# Nanobody design against a bacterial DUF2203 domain-containing protein

Target, a bacterial DUF2203 domain-containing protein: MPRLSKRTFSYDEAISLFPHVRDLTRAAVQQIETLVHTLESRGELETRRQELEEAQERIFRAWAQRVQALGAEVKGPWLVDWDSGDGYYCWRFPEEALAFFHSYEDGFAGRLPIN

Starting nanobody, numbered sequentially along the chain: EVQLVESGGGLVQPGGSLRLSCAASGFTVKSHIMAWFRQAPGKEREGVSGIFSLANYTYYADSVKGRFTISSDNAKNTVYLQMNSLRPEDTAVYYCARSLIIRPGGLDPEQYDYWGKGTLVTVSS

The predicted pose of the binder on its target:
Amino acid sequence: MPRLSKRTFSYDEAISLFPHVRDLTRAAVQQIETLVHTLESRGELETRRQELEEAQERIFRAWAQRVQALGAEVKGPWLVDWDSGDGYYCWRFPEEALAFFHSYEDGFAGRLPIN
Amino acid sequence: EVQLVESGGGLVQPGGSLRLSCAASGFTVKSHIMAWFRQAPGKEREGVSGIFSLANYTYYADSVKGRFTISSDNAKNTVYLQMNSLRPEDTAVYYCARSLIIRPGGLDPEQYDYWGKGTLVTVSS
């Protein structure tokens, strides 16, 4: 059974959801960075590496689930696409705005600014 | 203790193929961004390809896209680089690298905190 298709979005619909996705993503990234910095400052980075690995995976998966629950698609760390029906509105942390679009074929590397 | 051990380099003719392996220990490759970089004599180290298997995310430098394929075997804790249609300009020492913090799409060597010793690939007729 193929994965169920996600909702499609107009640009205005994607824009209305974007601040929430941006905030979720900033929070996830900050959680990981804070944990790494805390372990580094204590000299525990290697001795507690398994804990770090499990936390990073848990934080990433929880973030991905929240983004997917809004109907957007996770295409990588920290890359979110909104399916428009003929391509993707495309955002990657830490970009400040939802400002790029690419065809289904071109992918992230071929994305162009939205006017 | 973190270790990254590359293997599979060698001498190959133009148009040939090689498969590089990066055996990792001391951490789980599945939970990290893993990458291949290369450095030719007299040049700066440049990113070749990367993988984040949790998201099924792979990326490639433009110069190798379509010719090289990165993959992982998480059960063996090993990352591979399949290099096809090799050209003389692919001659370099190839390094496996790990990023501890999950960061977007990095071909920037500053984003990587652990590096293997490298394996030499020579493409020559």

All structures and binding effects below were computed rather than measured, and they may be mistaken.

Round 1. The swap Y57F, in the binder's CDR2, scored below the starting design. The tyrosine had rested against the target's G76 and P77, whereas the phenylalanine variant could not be placed on the target with confidence. The swap removed only a hydroxyl, which had no hydrogen bond to the target, so the contacts did not explain the loss. The starting design remained the running best.

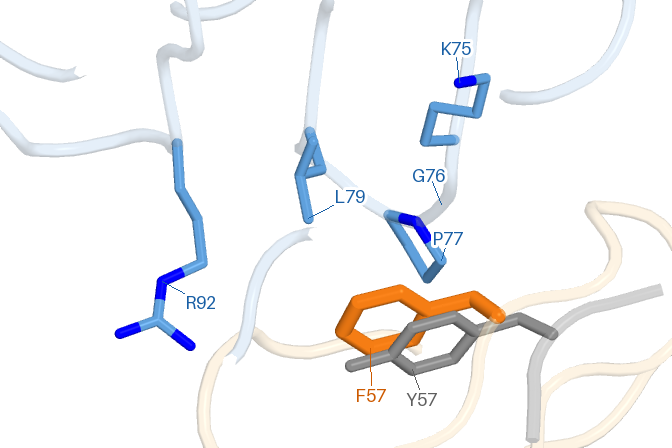
Y57F with target residues K75, G76, P77, L79 and R92, showing the old side chain in gray, the new one in orange and the target's residues in blue. In every panel, a dashed line is a polar contact in that particular model; only those that persist from model to model count as bonds in the text.

Round 2. With F52M, also in CDR2, predicted affinity decreased, and the swap was dropped. The binder's F52 had packed against the target's F60 and P77, but no reliable complex emerged with methionine. A flat, rigid ring suits aromatic and proline surfaces, and a flexible chain may have been a poor substitute despite being hydrophobic.

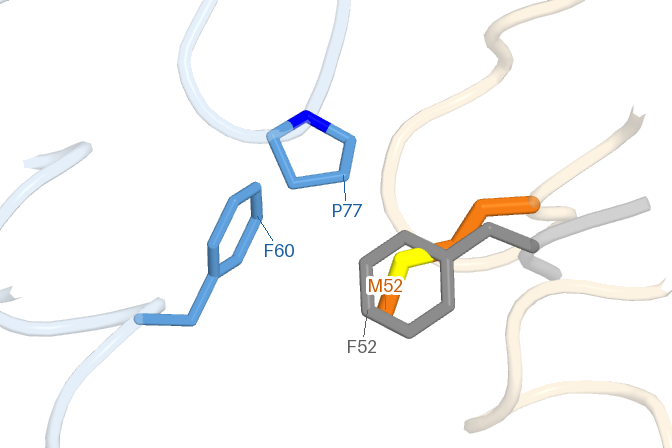
F52M beside the target's F60 and P77.

Round 3. The F52Y variant was predicted to bind more weakly than the running best. Tyrosine preserved the ring that had lain against the target's F60 and P77, yet its binding mode was uncertain. The added hydroxyl may have been hard to accommodate on this nonpolar patch. Together with round 2, this suggested a preference for a plain aromatic ring, and the binder kept F52.

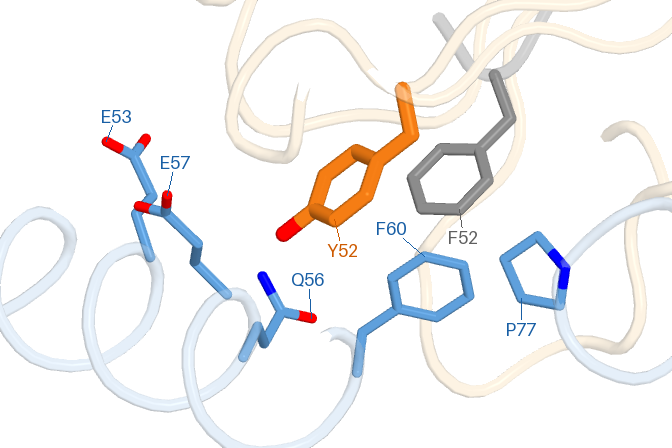
F52Y among target residues E53, Q56, E57, F60 and P77.

Round 4. H32S, in CDR1, scored below the running best and was set aside. The histidine had leaned on the target's E53, and with the much smaller serine the nanobody had no dependable placement. The starting design may have relied on that contact to position CDR1, although this could not be checked without a trustworthy structure of the variant.

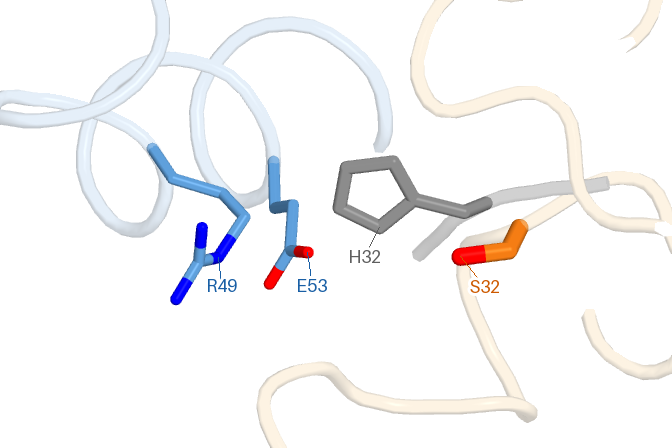
H32S with the target's R49 and E53.

Round 5. Predicted affinity decreased with I102M in CDR3. The binder's I102 had nestled against the target's Q56, P77 and W78 and formed a backbone hydrogen bond to W78. The methionine variant gave no convincing complex. Isoleucine branches close to the backbone, so it probably offered a compact shape and a local stiffness that methionine lacked. It was retained.

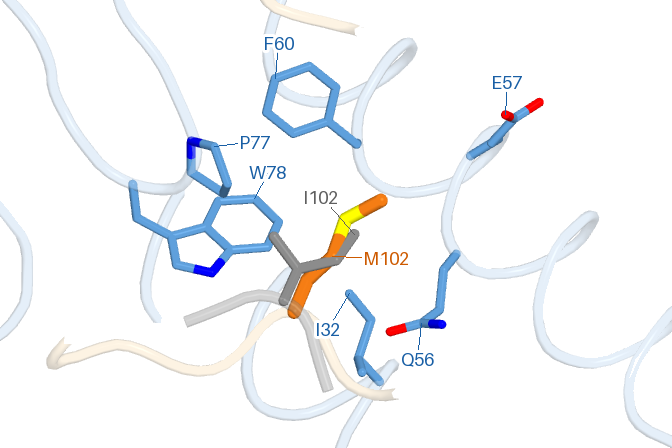
I102M surrounded by target residues I32, Q56, E57, F60, P77 and W78.

Round 6. With G105L in CDR3, the nanobody was predicted to bind more tightly. Glycine had only grazed the target's R92, whereas leucine packed against the target's G76 and P77 and made a backbone hydrogen bond to R92. Nearby, binder I101 gained contact with target P77 and W78, while binder I102 lost its packing on target Q56. The binder's K30 also moved away from the like charge of the target's R61. Leucine plausibly helped both by covering nonpolar surface and by restraining a loop that glycine had left flexible. This variant became the running best.

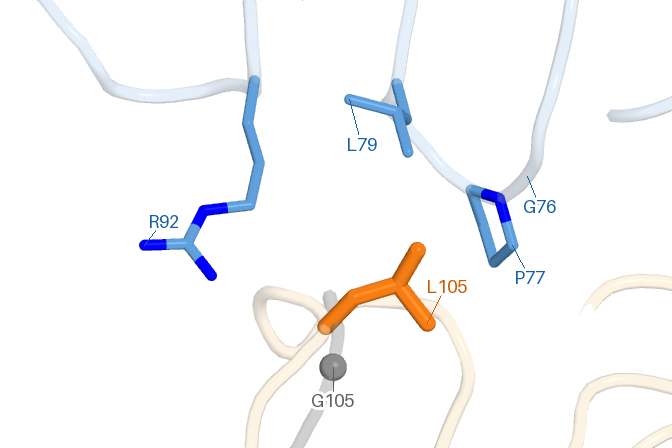
G105L next to the target's G76, P77, L79 and R92.

Round 7. T28R, in CDR1, left predicted affinity about the same and was not adopted. Threonine had hydrogen-bonded to the target's E53 through both backbone and side chain, and arginine found no lasting partner despite its opposite charge. Elsewhere, binder S31 gained a hydrogen bond to target E57, and CDR2 gained packing on target G76 and P77. The losses included the hydrogen bond from binder H32 to target R49 and the salt bridge from binder R98 to target E46. These changes apparently balanced out.

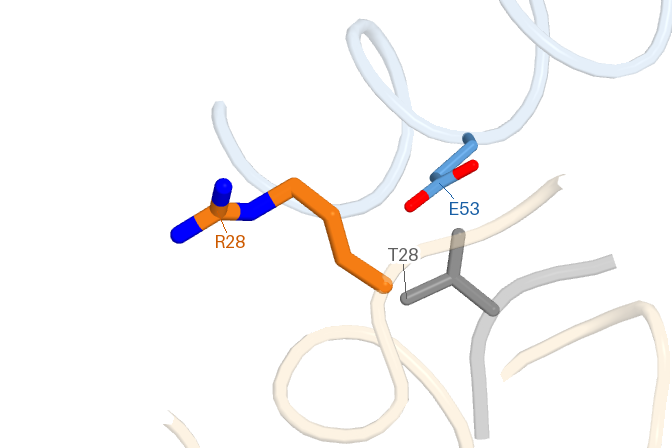
T28R and the target's E53.

Round 8. The CDR1 swap H32K scored below the running best. Histidine had hydrogen-bonded to the target's R49 and packed against the target's E53. Lysine kept the packing and formed a salt bridge with E53, but gave up the bond to R49. The binder's T28 and S31 also lost their contacts with E53, and its K30 came close to the target's R61 again. The new salt bridge seemed insufficient to pay for the disturbance around it, and the swap was discarded.

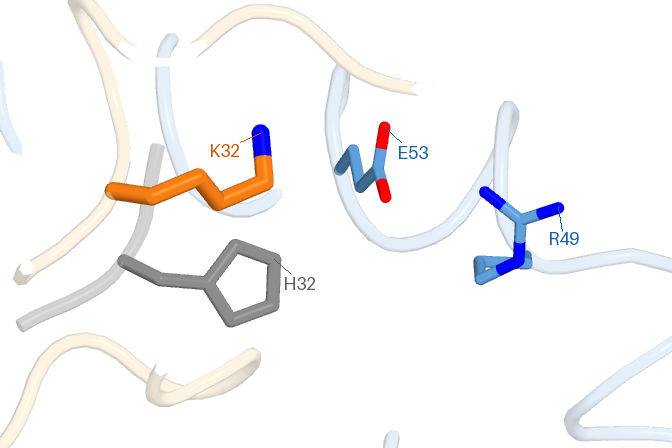
H32K alongside target residues R49 and E53.

Round 9. Y57F, now made on the design carrying G105L, increased predicted affinity. In this background the tyrosine had touched the target's K75 and L79, while phenylalanine lay across the target's G76, P77, L79 and F108. Losing the hydroxyl probably let the ring settle into this largely nonpolar patch. Binder A55 also reached target G76, and CDR1 traded the T28 and S31 contacts with target E53 for a hydrogen bond from S31 to target E57. The same swap had scored below the start in round 1, so its benefit depended on G105L. Y57F+G105L became the running best.

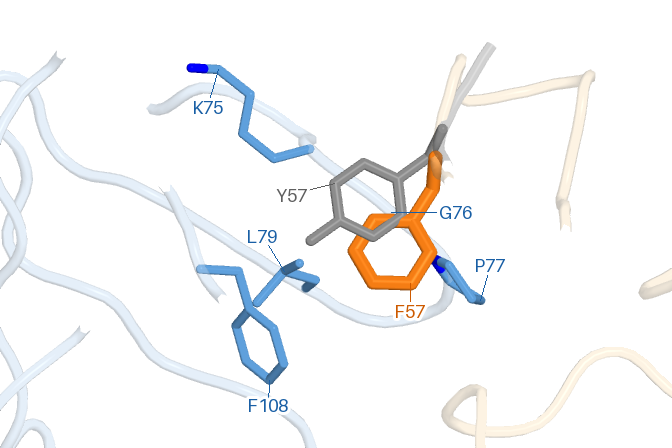
Y57F with the target's K75, G76, P77, L79 and F108.

Round 10. K30S, in CDR1, scored level with the running best. Lysine had sat near the target's R61, another positive charge, and serine removed that pairing without making a stable contact of its own. The binder's T28 and S31 returned to the target's E53, at the cost of the S31 hydrogen bond to target E57 and some CDR2 packing on target G76 and P77. Any relief from repulsion was apparently small or offset, so K30 stayed.

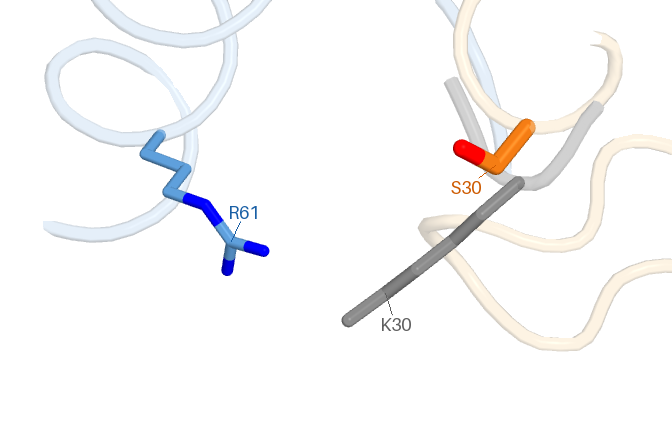
K30S near the target's R61.

Round 11. The nanobody was predicted to bind more weakly with I101T in CDR3. Isoleucine had packed against I32 and V36 on a target helix, and threonine reached only V36. The backbone hydrogen bond between binder L105 and target R92 disappeared as well. A shorter, more polar side chain was probably a poorer match for this aliphatic surface, and the swap was not kept.

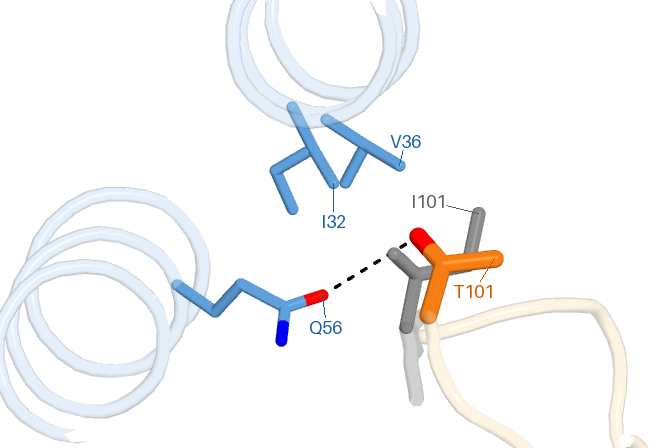
I101T with target residues I32, V36 and Q56.

Round 12. S31G, in CDR1, decreased predicted affinity. Serine had formed a hydrogen bond to the target's E57, while glycine made no persistent contact, and binder I101 also slipped off target I32. A small hydroxyl is a natural partner for a carboxylate, so the lost bond was a likely cause, perhaps along with a looser loop. The running best kept its serine.

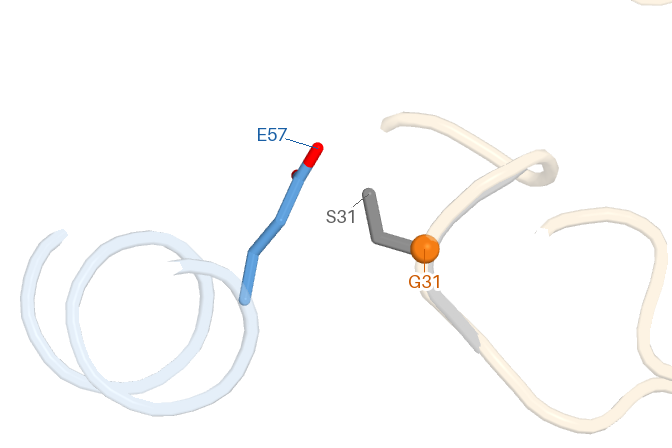
S31G beside the target's E57.

Round 13. L54P, in CDR2, scored far below the running best and was rejected. Leucine had packed against the target's F60 and R61. Proline held on to neither, and the nanobody shifted on the target: binder A55 left target G76, and CDR1 exchanged its hydrogen bond to target E57 for contacts with target E53. Proline has less reach than leucine and constrains the backbone, and either property could have contributed.

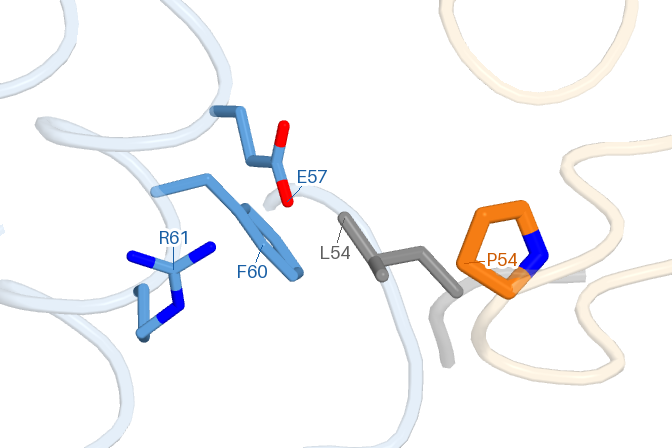
L54P with the target's E57, F60 and R61.

Round 14. Predicted affinity was essentially unchanged by S53T in CDR2. Neither serine nor threonine was in regular contact with the target, which probably explained why an extra methyl group was tolerated. A salt bridge appeared between binder K30 and target E57 but brought no evident benefit. The running best stayed as it was.

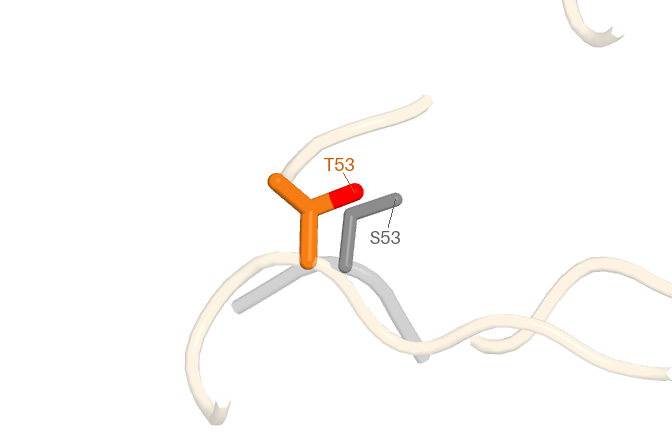
S53T, with no target residue near enough to be drawn.

Round 15. H32S, this time added to Y57F+G105L, was predicted to bind far more tightly than the running best. Histidine had rested on the target's E53, and serine had no sustained contact of its own. The gains came elsewhere: binder S31 packed against target E57, binder Y59 against target F108, and binder L100 against target R49. Removing the bulky ring may have let all three loops seat more closely. Since the same swap had lowered predicted affinity in round 4, the extra room seemed useful only once the other swaps supported the interface. H32S+Y57F+G105L became the running best.

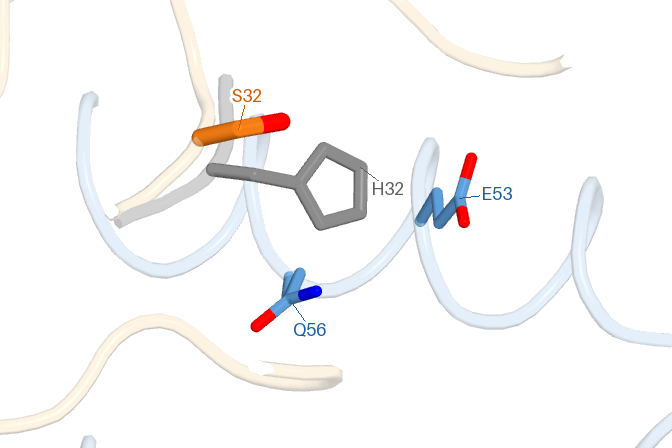
H32S with target residues E53 and Q56.

Round 16. The CDR2 swap L54F scored below the running best. Leucine had touched the target's F60 and R61, whereas phenylalanine touched the target's E57 and F60. The binder's T28 and S31 regained contact with target E53, but binder V2 lost target R49 and binder I33 lost target P77. The larger ring may have nudged the nanobody out of its closer fit, and leucine was retained.

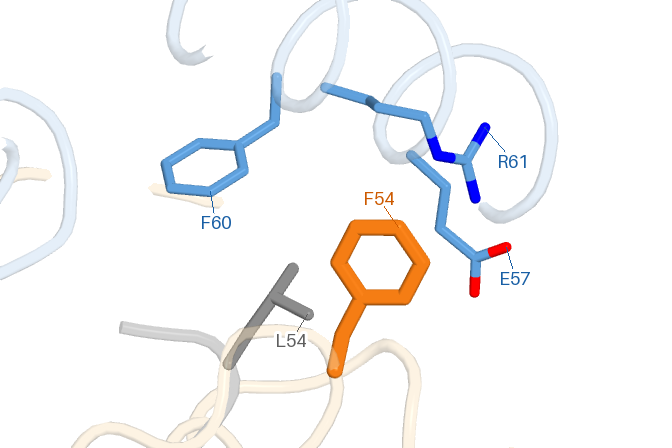
L54F next to the target's E57, F60 and R61.

Round 17. Predicted affinity decreased sharply with I102V in CDR3. Valine preserved the backbone hydrogen bonds and packing with the target's Q56 and W78, but no longer reached the target's F60. Farther away, binder S31 lost its hydrogen bond to target E57, binder F57 its contact with target F108, and binder R98 its salt bridge to target E53. Being one carbon shorter, valine probably left a central site underfilled. Methionine had also been disfavored here, which suggested that both length and shape mattered. I102 stayed.

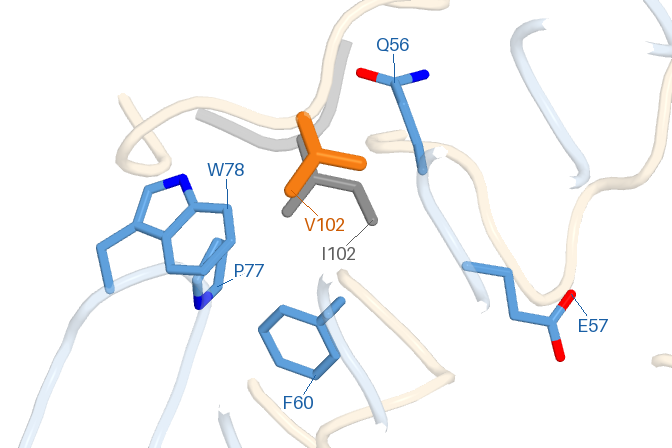
I102V among target residues Q56, E57, F60, P77 and W78.

Round 18. With L105K in CDR3, the nanobody was predicted to bind far more weakly. In the running best, the leucine's steady contact was its backbone hydrogen bond to the target's R92, and the lysine variant could not be positioned reliably. Lysine could in principle make the same backbone bond, so that contact alone did not explain the result. A positive charge near R92, in place of a nonpolar side chain, was a plausible cause. The swap was dropped.

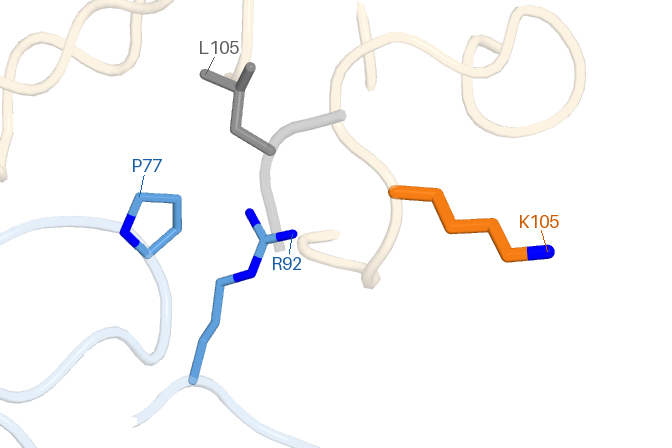
L105K, with the variant laid onto the earlier design's pose, beside the target's P77 and R92.

Round 19. L54P, repeated on the design that now included H32S, scored far below the running best. Leucine's packing against the target's F60 and R61 dwindled to a faint touch on F60, and binder Y59 lost contact with target F108. New packing of binder F52 on target G76 and binder I102 on target P77 did not compensate. As in round 13, proline appeared too short or too constrained for this part of CDR2, and it was not carried forward.

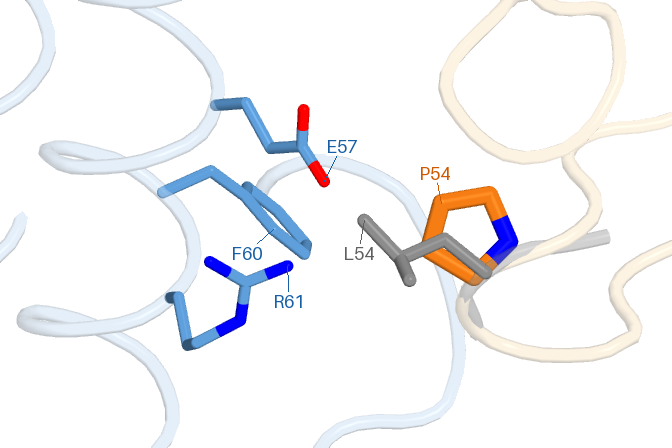
L54P alongside target residues E57, F60 and R61.

The best design overall was H32S+Y57F+G105L, which had a confidently modelled interface and was predicted to bind far more tightly than the starting nanobody.

Final sequence: EVQLVESGGGLVQPGGSLRLSCAASGFTVKSSIMAWFRQAPGKEREGVSGIFSLANFTYYADSVKGRFTISSDNAKNTVYLQMNSLRPEDTAVYYCARSLIIRPLGLDPEQYDYWGKGTLVTVSS

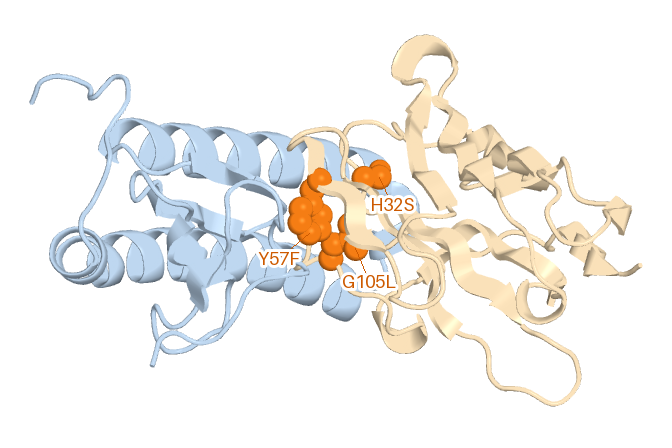
The whole final complex, with the target in pale blue, the binder in pale orange and the side chains changed by H32S+Y57F+G105L as orange spheres.

The predictions favored a binder that covered the target's nonpolar surface around F60, P77, W78 and L79 with closely fitting hydrophobic side chains. In CDR3, this meant isoleucine at 102, long enough to reach target F60 while making backbone hydrogen bonds to target Q56 and W78. It also meant isoleucine at 101 against target I32, and leucine at 105 with its backbone bonded to target R92. In CDR2, the preferred residues were phenylalanine at 52 on target F60 and P77, leucine at 54 on target F60 and R61, and, once L105 was present, phenylalanine at 57 across target G76, P77, L79 and F108.

Facing the target's acidic E53 and E57, the predictions favored small polar residues in CDR1: serine at 31 for its hydrogen bond, and serine at 32 once Y57F+G105L was in place. Binder positions 28, 30 and 53 were indifferent to the swaps tried. The clearest things to avoid in the binder were proline at 54, valine at 102 and lysine at 105. Predicted affinity also fell with methionine at 52 or 102, tyrosine at 52, phenylalanine at 54, threonine at 101, glycine at 31 and lysine at 32. The preferences at binder positions 32 and 57 reversed as the design changed, so the predictions favored those swaps only with the rest of the interface there to support them.